Nanobody design against an immunity protein 35 domain

A phenylalanine in a loop was the most distinctive residue of the site on this target, an Immunity protein 35 domain-containing protein from Gammaproteobacteria. All structures and binding effects described here were predicted by computer, not measured.

Target sequence: MNISQARDLVNQYLQVEEKKVNEFGCALPNYVNPNIKLVIDEKHTKTHDFGWVFYFNDKKFIETNNWEYALGGNAPIIVDKARTDLIHTGTAHPIEYYVNNYLKNGDPFKE

Starting nanobody: DVQLVESGGGLVQPGGSLRLSCAASESGIRYSLMAWYRQGPGEQRELVAVIYNNGSLNYADSVKGRFTISRDNAKNMVYLLMSNLRPEDTAVYYCNRFFSDPWGQGTQVTVSS

Predicted starting complex, target first:
Amino acid sequence: MNISQARDLVNQYLQVEEKKVNEFGCALPNYVNPNIKLVIDEKHTKTHDFGWVFYFNDKKFIETNNWEYALGGNAPIIVDKARTDLIHTGTAHPIEYYVNNYLKNGDPFKE
Amino acid sequence: DVQLVESGGGLVQPGGSLRLSCAASESGIRYSLMAWYRQGPGEQRELVAVIYNNGSLNYADSVKGRFTISRDNAKNMVYLLMSNLRPEDTAVYYCNRFFSDPWGQGTQVTVSS
């Protein structure tokens, strides 16, 4: 898998998550779509020997640096070029913690 | 994997009010899309209220007009103000970010005469 294929895989996932977060409560009276747009933060995407670590956030945050738009819990996504799936991480630790756990144990959350 | 701690539950009569609080073990919560969930006896956990990063609010039909979600980023707190409580609101209430963290222990709300 090359980086272009990895971006496509991540973007497909983000499109699904974007729809889910925007659709919560859509059956309620007076619902207004919050218009969250999930995009890859290309500036912070990192390349490793095994593949890539993709960051993402609300487009409004990436464009404005206004912390009112910043998402939380939007953990970075590992893509291993030898795999065909996404590997999710967490936000309680630096990214190196999750990458090292993945490389050692096949699971970002297993020390 | 951020630790979230729910508090403020208790026993209350029908028509009563409670304010639930959600505190994070660290400072990450103030940037979050935050949600409250509840799980009644023998039921699956259901989403109750969401506060979006732009400040927009959404509610499940069953609580609209009675519950208010809010956020205080300076205090790293999220709240659920519940009013006009009904017996069917009896549940363990959990806070979480929309992009998952481990579930906390929750806080029990019991509405009974």

Residues are numbered sequentially along each chain, without an antibody numbering scheme. Initially, the binder's L47, V50 and N58 lay against that phenylalanine, target F24. In CDR3, binder F98 rested on target K20 and V21, and binder F99 on a patch including target F56 and L71. Each step made substitutions in the binder and was compared with the baseline, the best design up to that point.

1. Against the target, M34T, R97Y and D101N made for a better predicted binder. In CDR3, R97 had hydrogen-bonded to target T91, whereas Y97 packed on target G73. D101 had lacked a steady contact, but N101 hydrogen-bonded to the backbone of target T89 and T91 and lay against target F109. Position 34 stayed out of contact. The new bonds may have outweighed those lost at R97 and at binder D1. This variant became the baseline.

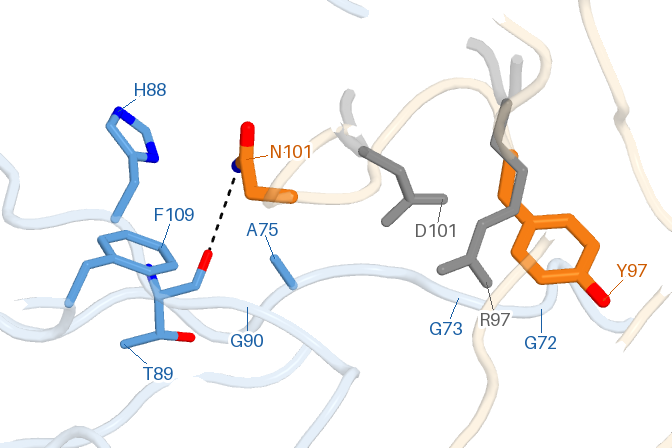
D101N and R97Y near target G73, T89 and F109, with old side chains gray, new ones orange and target residues blue. The close-ups each come from a single predicted structure, whose polar contacts are dashed; the text follows the consensus of the predictions, so the two can differ.

2. The Y52F, Y97P, F98R, F99I mutant looked like a long step backward in the prediction, with no reliable placement on the target. Binder F98 had covered target V21, and F99 had reached target L38, F56 and L71. A charged arginine and a smaller isoleucine probably suited these greasy surfaces poorly, although the lost hydroxyl at 52 or the proline could also have mattered.

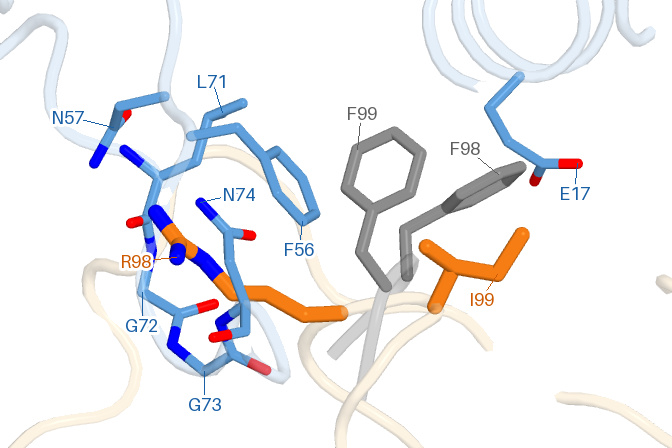
F99I and F98R, laid onto the earlier pose, near target E17, F56 and L71.

3. According to the structural model, Y31F, Y52S and N53D greatly decreased binding, leaving the pose uncertain. Binder Y31 had packed on target W67, Y52 on target P34, and N53 had hydrogen-bonded to the backbone of target E68 and A70. Serine could not replace a ring, and aspartate, unable to donate side-chain hydrogen bonds, may also have been repelled by target E68.

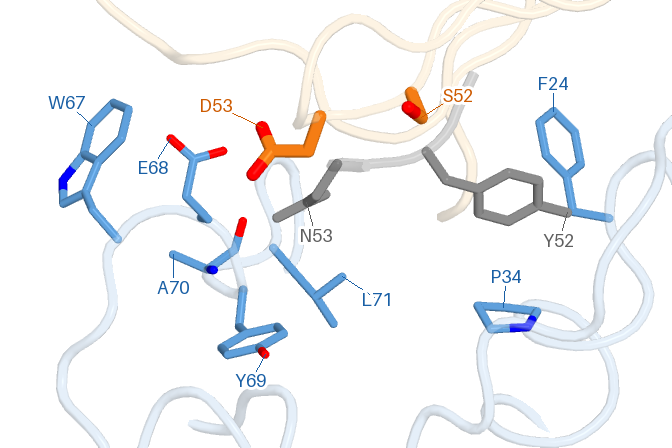
N53D and Y52S near target F24, P34, E68 and A70.

4. S32Q, Y52V, Y97D and S100Y made for a far worse predicted binder, which could not be positioned with confidence. The small binder S100 had hydrogen-bonded to target G73 and T91, so tyrosine may have crowded that spot. The rings of Y52 and Y97 were also removed, while S32 had only grazed target G72.

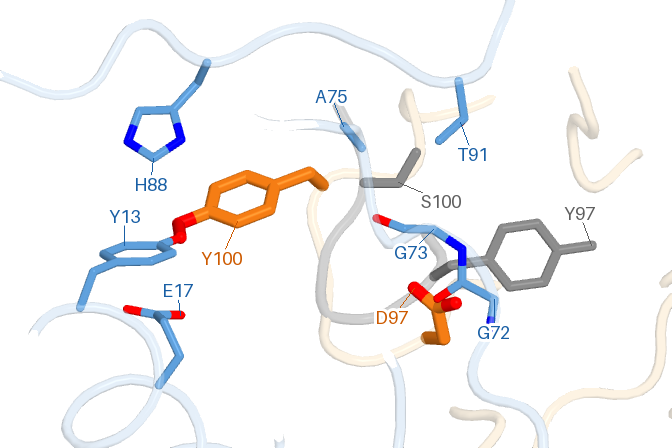
S100Y and Y97D near target G73, H88 and T91.

5. The N96M, Y97T, F98Y, F99W mutant looked like an improvement in the model, and its pose shifted. Binder Y98 kept the contact with target V21, added K20 and F24, and hydrogen-bonded to target E17, as a hydroxyl can. W99 still covered target F56 and L71, though no longer L38. M96 and T97 only brushed target F24, but binder L33 and A35 now packed on it. Fuller burial of that ring plausibly helped, and all four substitutions entered the baseline.

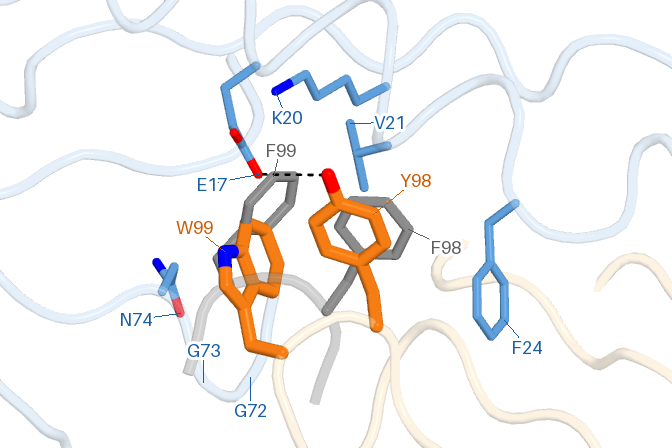
F99W and F98Y near target E17, K20, V21 and F24.

6. According to the model, N53I and T97I sharply decreased binding, and no dependable pose emerged. Binder N53 in CDR2 had hydrogen-bonded to the backbone of target Y69, which an isoleucine side chain cannot do. T97 had scarcely reached target F24, so the lost amide was the likelier cause.

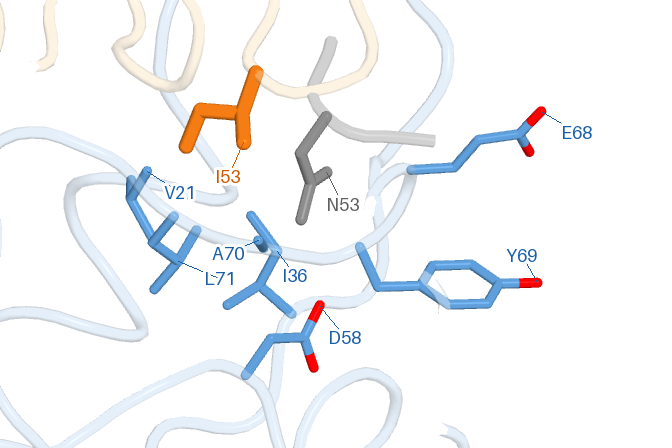
N53I near target I36, D58 and Y69.

7. Against the target, N53Y and N58V made for a much poorer predicted binder with no settled pose. Both CDR2 asparagines had bonded to target backbone, N53 at Y69 and N58 at P29. Tyrosine was probably too long to reproduce the first bond, and valine had no polar group for the second.

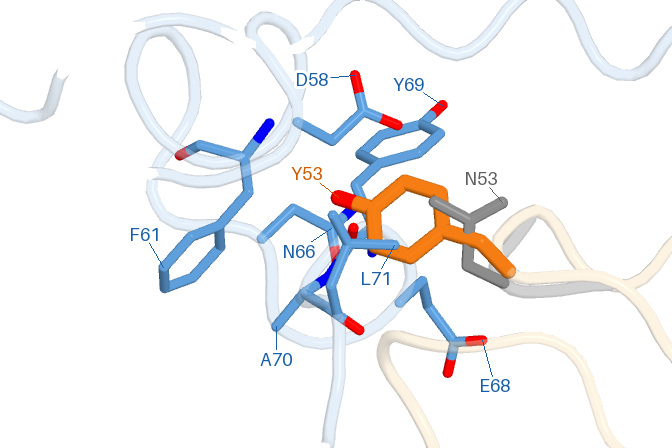
N53Y, laid onto the earlier pose, near target D58, E68 and Y69.

8. The I29F, Y52F, N54D, N58T mutant looked far worse in the prediction, and its placement was unresolved. Binder Y52 had hydrogen-bonded to the backbone of target F24, presumably through the hydroxyl that phenylalanine lacks. Threonine shortened the reach of position 58 toward target P29, and D54 may have brought negative charge near target E68. I29 had made no lasting contact.

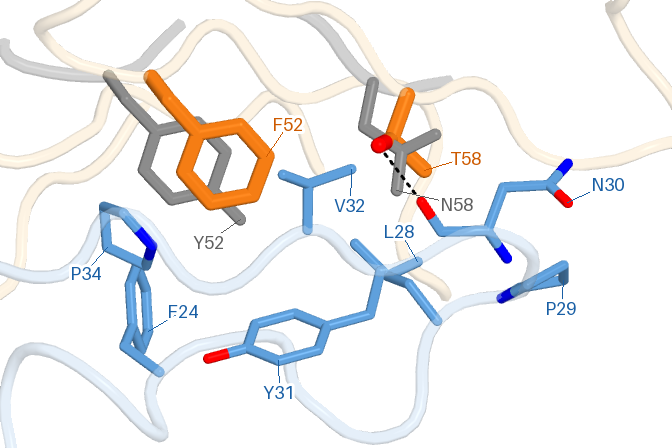
Y52F and N58T near target F24, L28, P29 and P34.

9. According to the model, I29F and N54G greatly increased binding. The new residues themselves did little: F29 grazed target G73 and T91, and G54 skimmed target E68 and Y69, much as N54 had skimmed E68. Their neighbors gained packing, however: binder R30 on target G72, Y52 on target F24, and N53 on target Y69. Glycine may have let CDR2 bend closer to the surface, although neither substitution was tested alone. The pair joined the baseline.

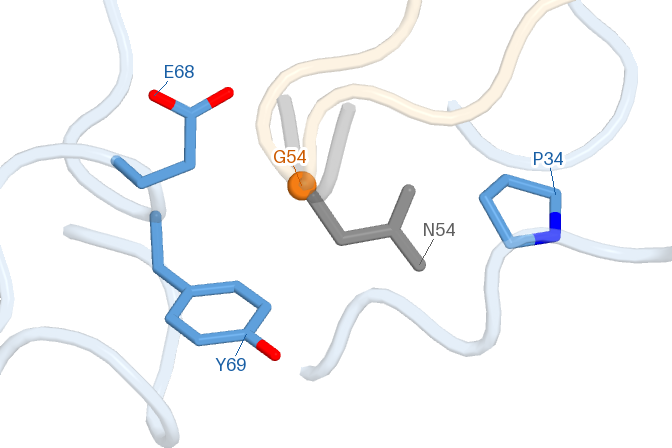
N54G near target P34, E68 and Y69.

10. W99F and N101D, both returns to starting residues, made for a far worse predicted binder. Binder W99 had hydrogen-bonded to target E17 and packed on target V21; F99 did neither, though it retained target L71, G73 and N74. Position 101 had no steady contact in either form, so the larger indole and its NH donor were the more probable loss.

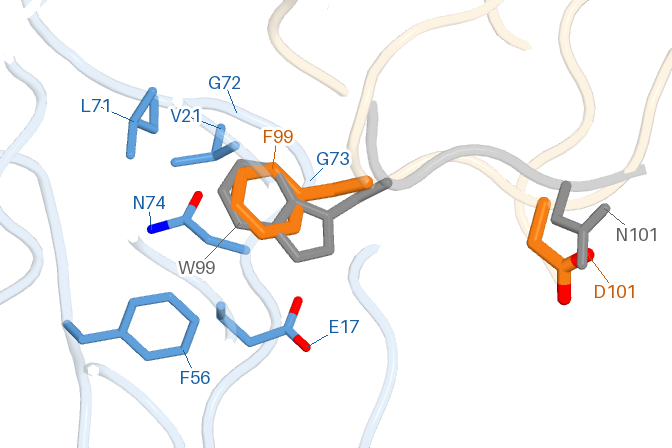
W99F and N101D, with target E17, V21, L71 and N74.

11. The R30K, A35Q, G54N mutant looked like a major setback in the model, yielding no trustworthy pose. Binder R30 had packed on target W67 and A70 and hydrogen-bonded to their backbone; lysine keeps the charge but not the flat, multi-donor guanidinium. Glutamine may have been too large where A35 met target F24, and the glycine at 54 was gone.

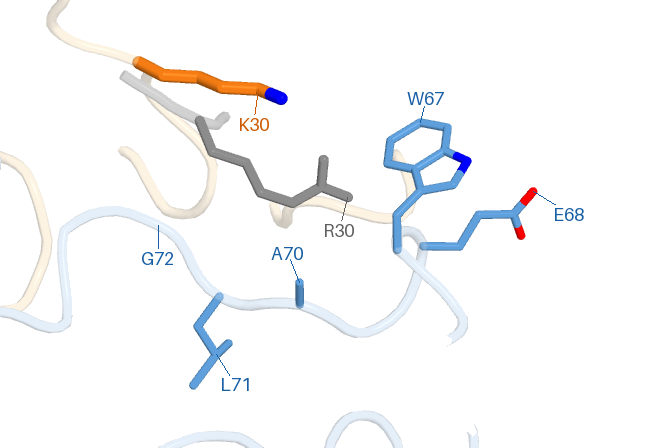
R30K near target W67, A70 and G72.

12. According to the model, A35G, N53L and G54R strongly decreased binding, and the pose became indeterminate. In this baseline, binder N53 sat among target I36, Y69 and L71 and hydrogen-bonded to target D58 and the Y69 backbone. Leucine offered similar size without those bonds. Glycine removed the methyl touching target F24, while arginine added bulk at 54.

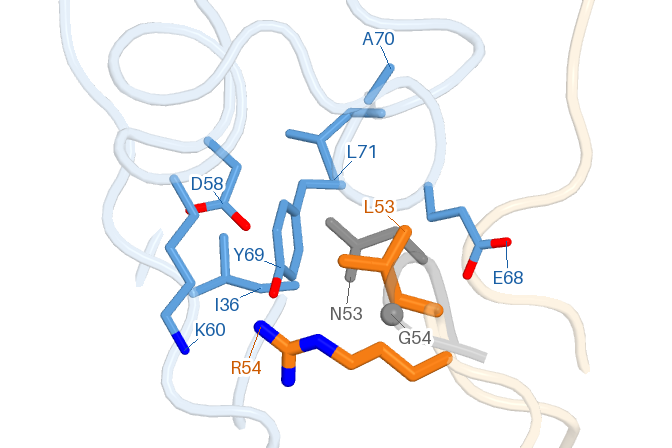
N53L and G54R near target I36, D58, E68 and Y69.

13. Against the target, F29L, L33V and Y98M made for a much weaker predicted binder. M98 still packed on target K20, V21 and F24, but lost the hydrogen bonds to target E17 and V21. The shorter V33 no longer reached target I36, and L29 lost the light touch of F29. Hydrophobic contact alone apparently did not replace the tyrosine, though all three changes could have contributed.

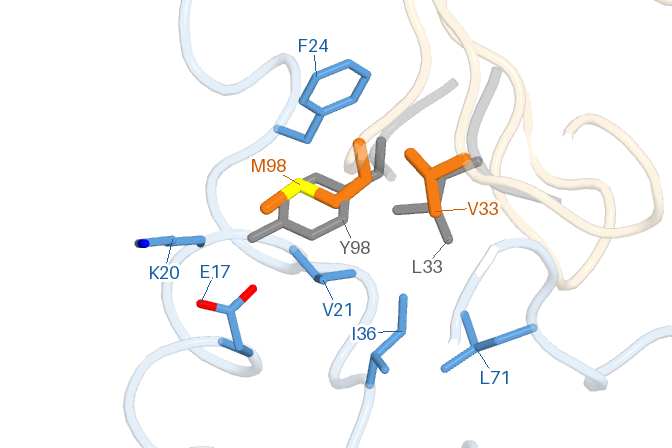
Y98M and L33V near target E17, V21, F24 and I36.

14. The G54Y, N58F mutant looked much worse in the prediction, with no credible docking position. Binder G54 had lain lightly against target E68 and Y69, while N58 had packed on target L28 and bonded to the P29 backbone. Large rings may have crowded both places, and phenylalanine removed the bonding amide.

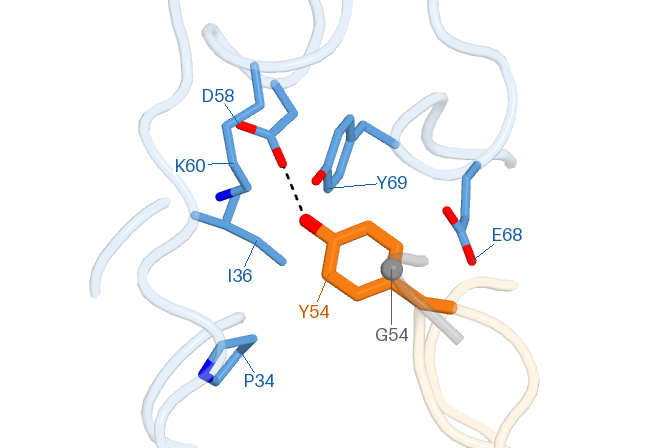
G54Y near target P34, E68 and Y69.

15. According to the model, F29H, L33I, Y52W and Y59E decreased binding by a large margin. W52 added packing on target I36 but lost the backbone hydrogen bond to target F24. I33 kept target F24 and gained L71, yet gave up V21 and I36. H29 and E59 remained marginal contacts. Extra aromatic surface seemingly could not make up for the losses.

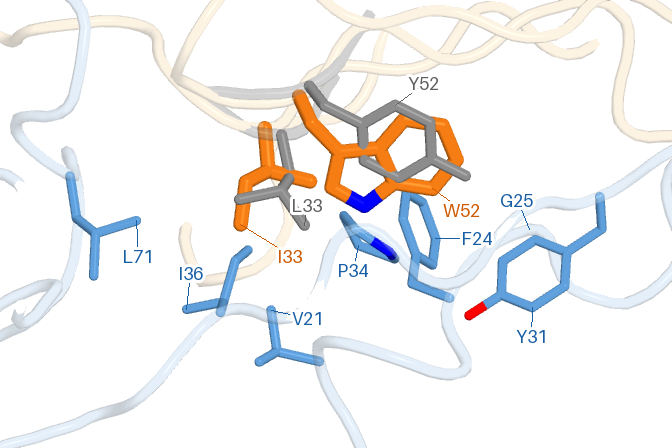
Y52W and L33I near target V21, F24, P34 and I36.

16. G55A, N58V and T97S made for a far poorer predicted binder. V58 kept target L28 and added N30 and Y31, but lost the bond to the P29 backbone. A55 and S97 lost their faint contacts. Binder Y52 also stopped packing on target F24, and N53 on target I36, suggesting that CDR2 had loosened.

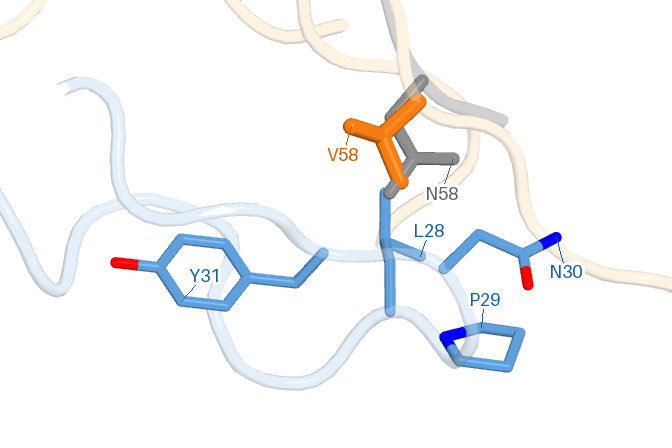
N58V near target L28, P29, N30 and Y31.

17. The L33I, N53S, G54D mutant looked like a large step backward in the model. S53, though polar, merely brushed target E68, losing all the bonds and packing of N53; it was probably too short. D54 lay near the same acidic residue. I33 again lost target V21, and binder Y52 lost its bond to target F24.

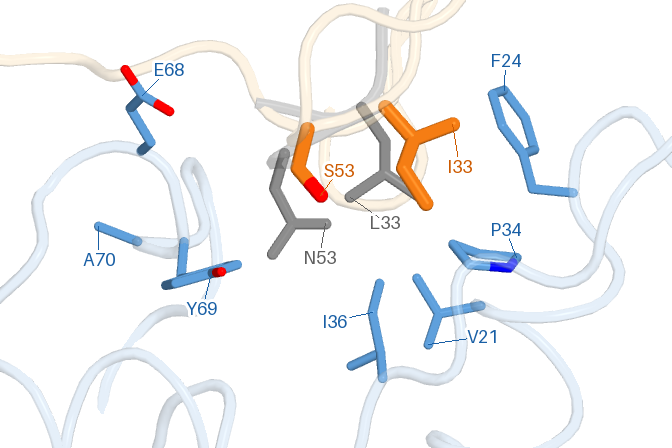
N53S and L33I near target V21, F24, I36 and E68.

The best design overall came from step 9 and was predicted, with a confident interface, to bind far better than the start. It carried I29F, M34T, N54G, N96M, R97T, F98Y, F99W and D101N.

Final nanobody: DVQLVESGGGLVQPGGSLRLSCAASESGFRYSLTAWYRQGPGEQRELVAVIYNGGSLNYADSVKGRFTISRDNAKNMVYLLMSNLRPEDTAVYYCMTYWSNPWGQGTQVTVSS

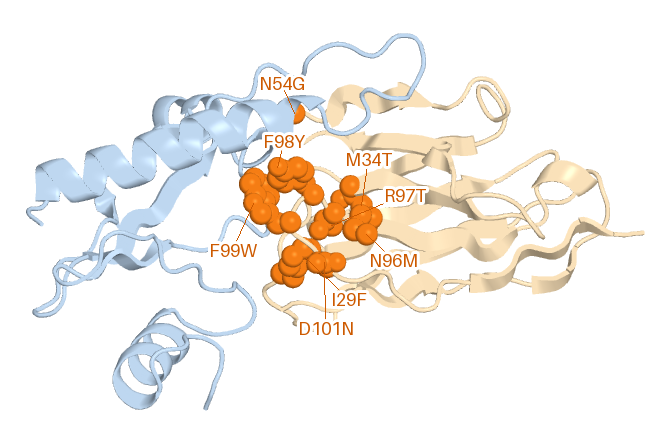
The final complex, with the target pale blue, the binder pale orange and side chains that differ from the start as orange spheres.

The predictions favored a binder that surrounded target F24 with nonpolar surface, supplied by L33, A35, V50 and the rings of Y52 and Y98. Beside target E17 and V21, they favored aromatics that also donate hydrogen bonds, binder Y98 and W99. Along the target's loops, they favored polar groups of the right reach: binder R30 for the W67 and A70 backbone, Y52 for the F24 backbone, N53 for D58 and the Y69 backbone, and N58 for the P29 backbone. Glycine at binder position 54, paired with F29, appeared to help those neighbors settle.

Since substitutions always came in groups, these preferences were inferences. The predictions argued against shortening or rebranching binder L33, adding bulk or negative charge at 54, and above all exchanging the hydrogen-bonding side chains at 52, 53, 58, 98 and 99 for purely hydrophobic ones.